User: My target is a DUF2024 family protein from Pseudomonadaceae. The site is mostly helical, bordered by strands and loops, and my binder is an antibody Fv.

Target: MEVKIFDTHVRTRDGRYLHFDVLVTEELGARAGEFARRWLAGRGIDEADISQGHCSYCHSEIATAEVAEAIRLHGHYILPLEGC

Starting Fv: VH: QITLKESGPTLVKPTQTLTLTCTFSGFSISAFAMDASWIRQPPGKALEWLASIDWEDDKYYNPSLKSRLTVTKDTSKNQVVLTMTNMDPVDTATYYCARLDSSDSDYWGQGTLVTVSS VL: DIQMTQSPSSLSTSVGDRVTITCRASQDVRKFVAWYQQKPGKAPKLLIYDATNLHSGVASRFSGSGSGTDFTFTISSLQPEDVATYFCQQAKSYPLTFGQGTKLEIK

Co-folded model of the target and the binder:
């Protein structure tokens, strides 16, 4: 299973910085920002809390078994990298 | 409080170009992960998605109408603009703008009826 | 394009009854289905997203289930204010597409 990786950077109005990847199949690439927003909301960070945000396609790779399973279940996978 | 309001002409002649404006209040159209959509509904008929524009200015169009549609943002006025060329009586519908581009349009304008008639 | 076929096209039932509306996608849409309520002269109101999730402020009598191609929307106990037309929508891929609607009435 090939996945597209969306490199996501978010800065909150109170000064927190989050760096994470959104992994999706090609068909769901247009929803990567929505998945990022919903993941942030689950962590108590709503749209109004965000001062800056970036979520763009970086590259593609072959999904690991863990990533492929998450995509079958939820349509996406979030890889936390920094501040998460 | 977030509100969306459609504005533009309510009567258009066949072949003319329709321009509709969606004005956002209480929310920036440049906010992270904000997507805007245009959807229409002919009287008594199903909803039809027309176009979407995301916070990074990527644009998506209904393929059956793509040659006639243009969606843009005017960030200085906090507005999203739809242009539809070569209007025809079959395009008579209520036109809605909505926030979010897929399964979660959680804010809708009240809609504007556009009648296409000689 | 993914077609959404909604059933029934209309339904008349009594206050307190359980209401079930179904929607079938022509292709696998995973769980990316929304359900909307629309009253005459009003914009649609989002009730359910991602097949099962209640939107904020929506009454708990509304629910959704399903994945893949077969989806169900349920009102556990119909209230007078639930008279409306209900639509499903797939949000897996562009073009976004809607079901033709189910008109719900109280007999």

Advisor: All structures here are modelled, so every binding effect is a prediction rather than a measurement. Numbering runs sequentially along each chain. Each mutant is built on and compared with the reference, the best design so far.

User: Heavy-chain Glu56 grazes target His54, Cys55 and Ser56, while light-chain Tyr49 has no stable contact. If I introduce Glu56 to Tyr and Tyr49 to Trp, does binding go down?

Advisor: Yes, predicted binding drops. The mutant has no reliable modelled pose, so neither mutation can be singled out.

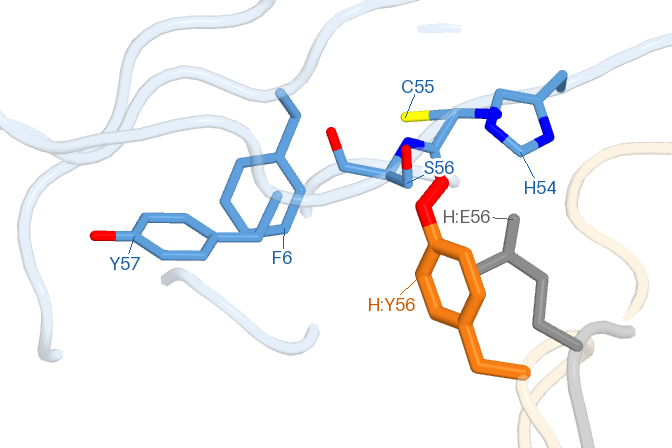
Heavy-chain Glu56 (gray) to Tyr (orange), with target His54, Cys55 and Ser56 in blue. These views use one predicted model apiece and draw its polar contacts as dashes; a bond that most other predictions lack is treated as absent in the text.

User: Heavy-chain Ser105, in CDR-H3, makes no lasting contact. Does Ser105 to Phe make the binder stickier?

Advisor: No, it is predicted to be less sticky. The pose is uncertain, leaving the loss unexplained.

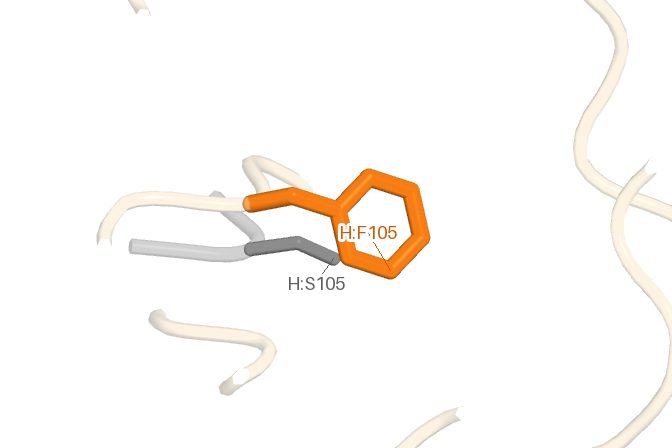
Heavy-chain Ser105 to Phe, with no target residue near enough to draw.

User: Light-chain Asp50, in CDR-L2, forms a salt bridge with target Arg38. What verdict would you give Asp50 to Lys?

Advisor: Unfavourable; computed binding goes down. No dependable pose emerges, but reversing the charge probably turns attraction to the arginine into repulsion.

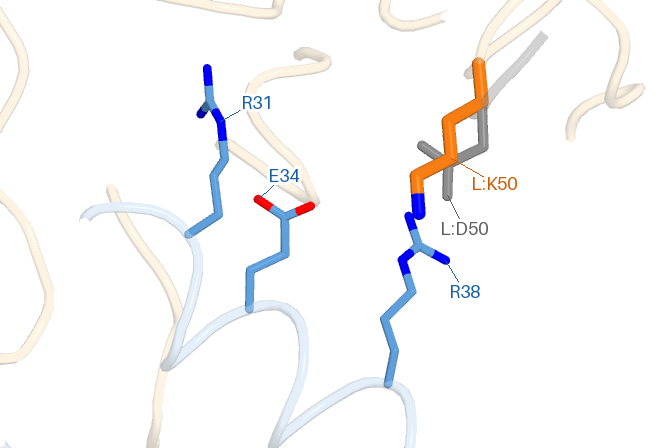
Light-chain Asp50 to Lys, with target Arg31, Glu34 and Arg38.

User: Light-chain Lys92, in CDR-L3, lies against target Glu27 and pairs with its charge. Does Lys92 to Tyr leave the target bound more firmly?

Advisor: Yes, more firmly in the model, and this becomes the reference. The tyrosine covers target Glu27 and Leu28, while heavy-chain Trp55 gains target Phe6, Ala30 and Ala32. The added nonpolar packing apparently outweighs the lost salt bridge.

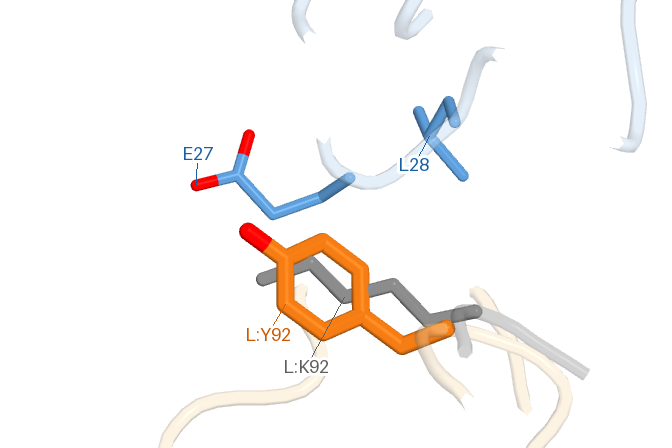
Light-chain Lys92 to Tyr, with target Glu27 and Leu28.

User: Heavy-chain Ala31, in CDR-H1, has no regular partner. Is it true that Ala31 to Thr leaves binding unaffected?

Advisor: No, binding is expected to drop. The threonine reaches target Glu47, but heavy-chain Trp55 loses its recently gained contacts, possibly a poor trade.

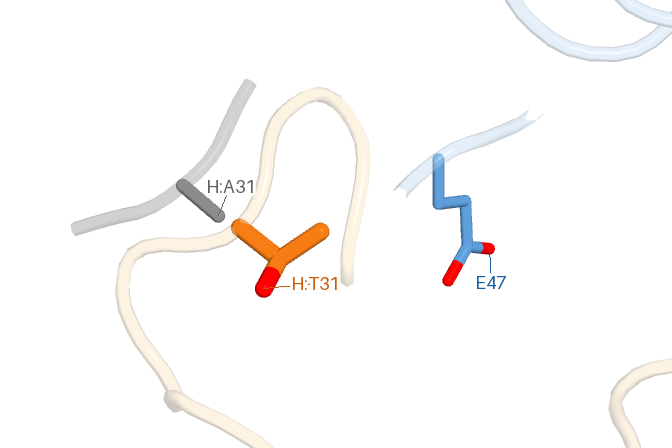
Heavy-chain Ala31 to Thr, with target Glu47.

User: Light-chain Phe32 nestles among target Leu28, Arg31, Phe35 and Gly75, and light-chain Tyr92 covers Glu27 and Leu28. With Phe32 to Tyr and Tyr92 to Ala, does the binder become less sticky?

Advisor: Yes, far less sticky by prediction. The new tyrosine hydrogen-bonds to the backbone of target His74 but leaves Leu28, which the alanine only skims. Uncovering that leucine may be costly, though the mutations' effects cannot be separated.

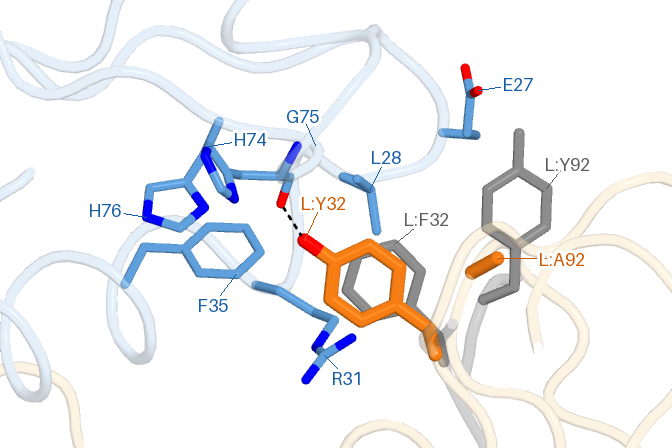
Light-chain Phe32 to Tyr and Tyr92 to Ala, with target Glu27, Leu28, Phe35 and His74.

User: The backbone of heavy-chain Ser102 hydrogen-bonds to target Glu34, and light-chain Arg30 bonds to the backbone of target Ile71. If I introduce Ser102 to Tyr and Arg30 to Ile, does binding go down?

Advisor: No, predicted binding goes up, and both mutations join the reference. The tyrosine rests on target Arg31, while the isoleucine only brushes target Ile71 through Gly75. Aromatic rings pack well against arginine, which may help, but neither mutation is isolated.

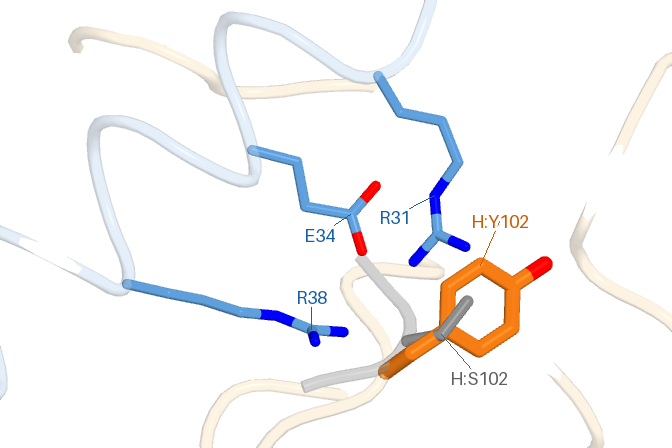
Heavy-chain Ser102 to Tyr, with target Arg31, Glu34 and Arg38.

User: Heavy-chain Ala33 sits against target Gly33 and Arg37, and heavy-chain Ser105 now grazes Arg37 and Glu47. Do Ala33 to Asn and Ser105 to Tyr make the binder stickier?

Advisor: No, it is modelled as far less sticky. The asparagine keeps the same partners, the new tyrosine finds none, and heavy-chain Tyr102 leaves target Arg31. Extra bulk at either position may disturb the fit against the helix.

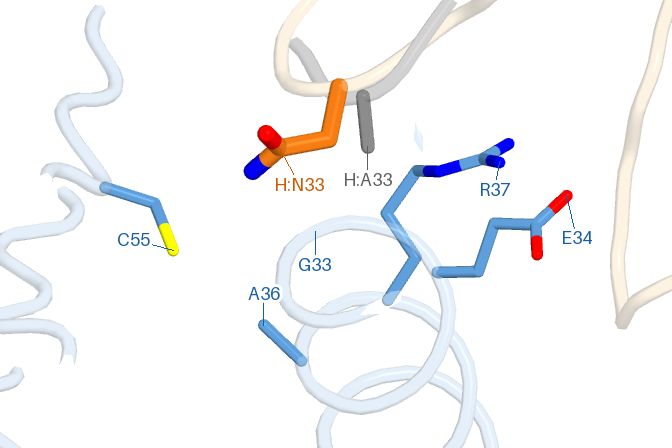
Heavy-chain Ala33 to Asn, with target Gly33 and Arg37.

User: What is your verdict on heavy-chain Ser105 to Asn, at that same fringe, plus light-chain Tyr92 to Leu, replacing the ring over target Glu27 and Leu28?

Advisor: Unfavourable; computed binding falls. The asparagine hydrogen-bonds to target Glu47 and the leucine keeps both partners, so the contacts offer no clear explanation.

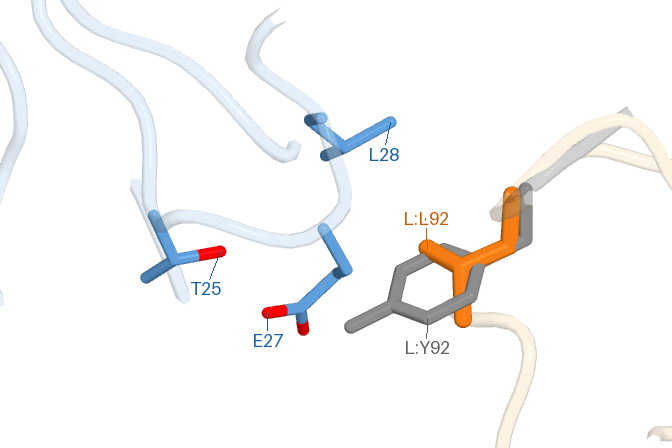
Light-chain Tyr92 to Leu, with target Thr25, Glu27 and Leu28.

User: Heavy-chain Ser103 hydrogen-bonds to target Arg37. I'm curious whether Ser103 to Gly holds the target more firmly than the reference does.

Advisor: No, less firmly, the prediction says. The glycine's backbone bonds to target Glu34 instead, heavy-chain Asp35 approaches that like-charged residue, and heavy-chain Tyr102 leaves target Arg31. Glycine may loosen the loop.

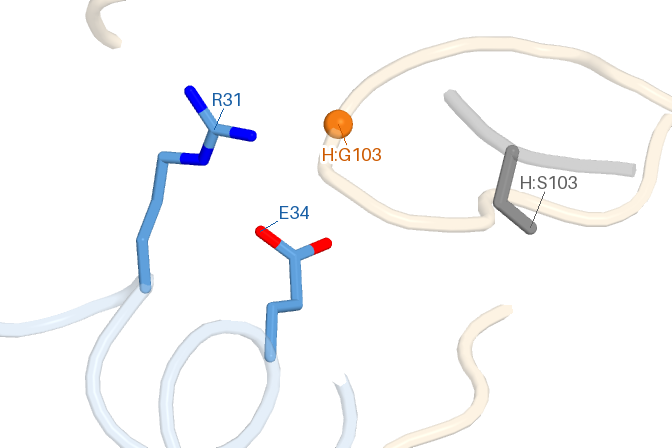
Heavy-chain Ser103 to Gly, the old binder overlaid on the new pose, with target Arg31 and Glu34.

User: Light-chain Asp50 pairs with target Arg38, and light-chain Tyr92 covers Glu27 and Leu28. Would Asp50 to Ala with Tyr92 to Asn leave binding unaffected?

Advisor: No, predicted binding drops sharply, with no trustworthy pose. Removing a salt bridge and aromatic packing together probably costs the light chain much of its grip.

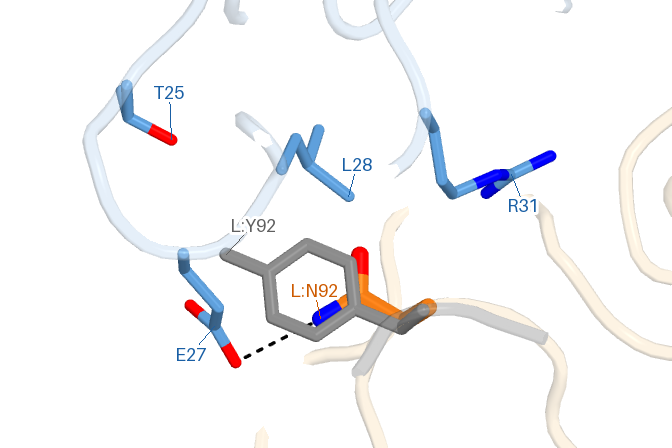
Light-chain Tyr92 to Asn, with target Glu27, Leu28 and Arg31.

User: With light-chain Asp50 to Thr alone, replacing that partner of target Arg38, does the binder become less sticky?

Advisor: Yes, less sticky in the model. The threonine makes no persistent contact, and light-chain Phe32 loses target Leu28. Together with the lysine and alanine mutants, this suggests that the negative charge matters.

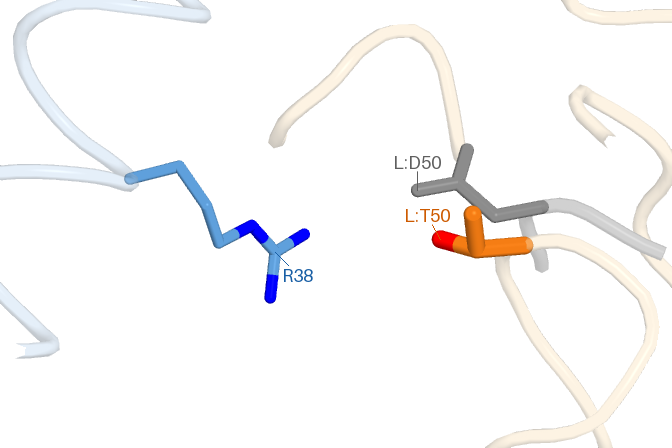
Light-chain Asp50 to Thr, with target Arg38.

User: Heavy-chain Phe32 sits among target Val10, Ala36, Arg37, Ile50, Gly53, His54 and Cys55, and heavy-chain Tyr102 rests on Arg31. If I introduce Phe32 to Met and Tyr102 to Ala, does binding go down?

Advisor: Yes, it is predicted to drop. The methionine retains only target Val10 and Gly53, and the alanine gives up Arg31 while bonding through its backbone to Arg38. Losing either ring's packing could be responsible.

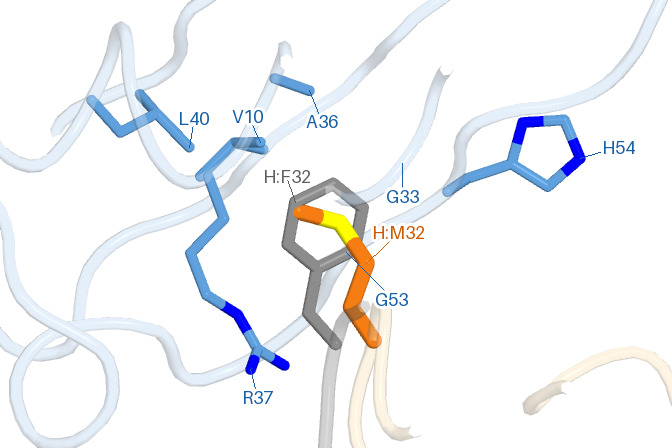
Heavy-chain Phe32 to Met, with target Val10, Ala36, Gly53 and His54.

User: Heavy-chain Ser105 still grazes target Arg37 and Glu47. Does Ser105 to Asn alone make the binder stickier?

Advisor: No, it is computed to be about equally sticky, so the reference keeps serine. The asparagine stays just as peripheral. This points to light-chain Tyr92 to Leu as the likely liability in the earlier pairing.

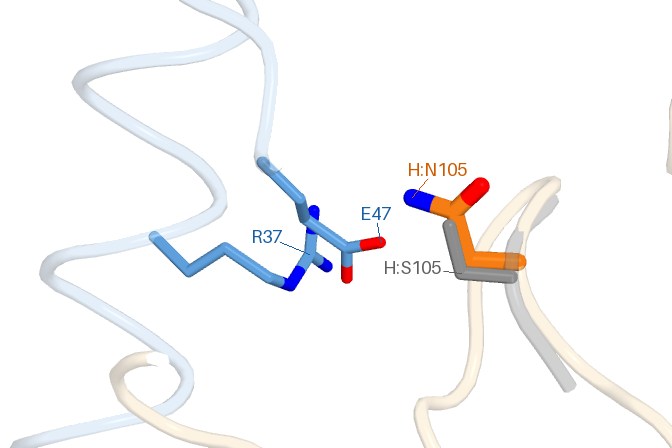
Heavy-chain Ser105 to Asn, with target Arg37 and Glu47.

User: Heavy-chain Tyr102 leans on target Arg31, which also hydrogen-bonds to the backbone of light-chain Ala91. How would you judge Tyr102 to Asp with Ala91 to Ser?

Advisor: Unfavourable; predicted binding goes down. The serine preserves the backbone bond, but the aspartate lands near target Glu34. Repulsion and lost ring packing are plausible causes.

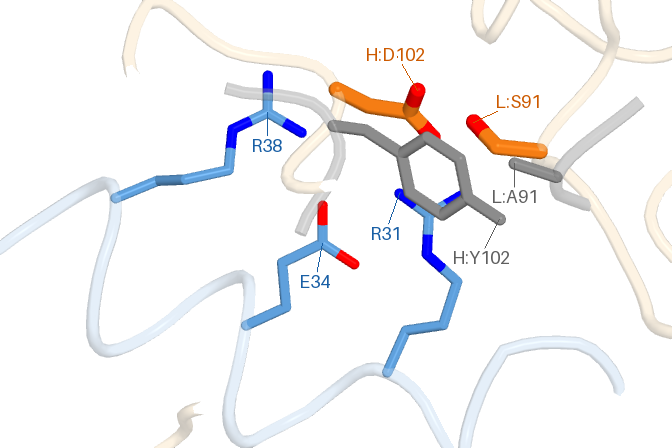
Heavy-chain Tyr102 to Asp and light-chain Ala91 to Ser, with target Arg31, Glu34 and Arg38.

User: Heavy-chain Phe32 occupies the pocket by target Val10, and heavy-chain Asp101 forms a salt bridge with target Arg37 near Glu34. Do Phe32 to Ser and Asp101 to Glu leave the target bound more firmly?

Advisor: No, less firmly as modelled. The serine only skims target Gly53, while the glutamate keeps the bridge but nears target Glu47. The vacated pocket probably outweighs contacts gained elsewhere.

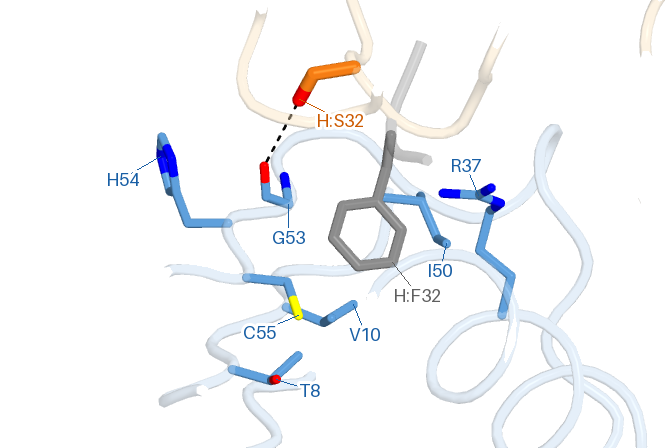
Heavy-chain Phe32 to Ser, with target Val10, Ile50, Gly53 and Cys55.

User: Heavy-chain Ala31 lacks a stable contact, and heavy-chain Asp35 brushes target Ala30. Is it true that Ala31 to Thr with Asp35 to Thr leaves binding unaffected?

Advisor: No, predicted binding rises, making this the reference. Heavy-chain Thr31 meets target Glu47, while heavy-chain Thr35 has no steady partner. Removing an acid may ease repulsion from target Glu34. Ala31 to Thr alone fares worse on an earlier reference, so either its companion or the changed background could make the difference.

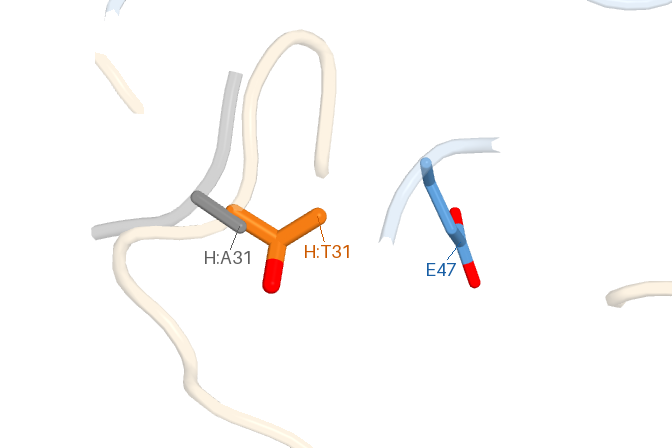
Heavy-chain Ala31 to Thr, with target Glu47.

User: Heavy-chain Phe32 fills the target's Val10 pocket, and light-chain Phe32 contacts target Leu28, Arg31, Phe35 and Gly75. With heavy-chain Phe32 to Leu and light-chain Phe32 to Ile, does the binder become less sticky?

Advisor: Yes, far less sticky by prediction. The leucine gains a backbone bond to target Arg37 but loses Val10, Ala36 and Ile50, and the isoleucine keeps only Leu28. Smaller branched side chains seemingly cannot span what the rings cover.

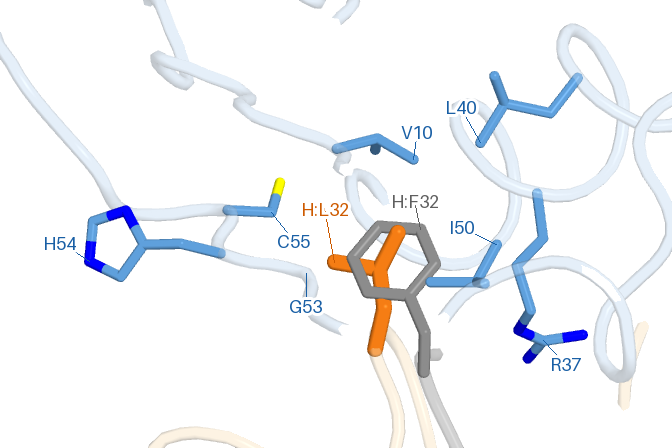
Heavy-chain Phe32 to Leu, with target Val10, Arg37, Ile50 and His54.

User: Which design comes out best, and what does this target want?

Advisor: The best combines heavy-chain Ala31 to Thr, Asp35 to Thr and Ser102 to Tyr with light-chain Arg30 to Ile and Lys92 to Tyr. It is predicted to bind far better than the start, with a confidently modelled interface.

Final Fv: VH: QITLKESGPTLVKPTQTLTLTCTFSGFSISTFAMTASWIRQPPGKALEWLASIDWEDDKYYNPSLKSRLTVTKDTSKNQVVLTMTNMDPVDTATYYCARLDYSDSDYWGQGTLVTVSS VL: DIQMTQSPSSLSTSVGDRVTITCRASQDVIKFVAWYQQKPGKAPKLLIYDATNLHSGVASRFSGSGSGTDFTFTISSLQPEDVATYFCQQAYSYPLTFGQGTKLEIK

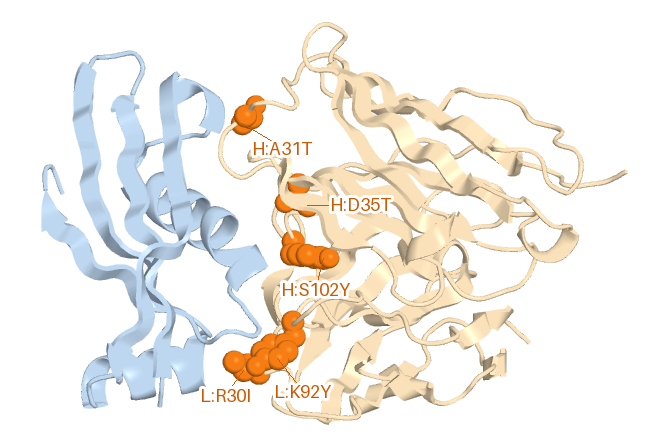
The final complex, with the target pale blue, the binder pale orange and the mutated side chains as orange spheres.

The predictions favour aromatic packing: heavy-chain Phe32 in the pocket by target Val10 and Ile50, and light-chain Phe32 and Tyr92 around target Leu28. Heavy-chain Tyr102 also belongs to the favoured set, though it never changes alone, and its final contact is a backbone bond to target Arg38.

Complementary charges accompany the rings. Light-chain Asp50 pairs with target Arg38, heavy-chain Asp101 with target Arg37, and heavy-chain Arg99 with target Glu47; the first pair has the clearest support.

On the heavy chain, the predictions also favour small residues at 33 and 105, serine at 103, and threonines together at 31 and 35. They argue against shrinking the aromatic anchors, removing the acid facing target Arg38, or adding negative charge near target Glu34.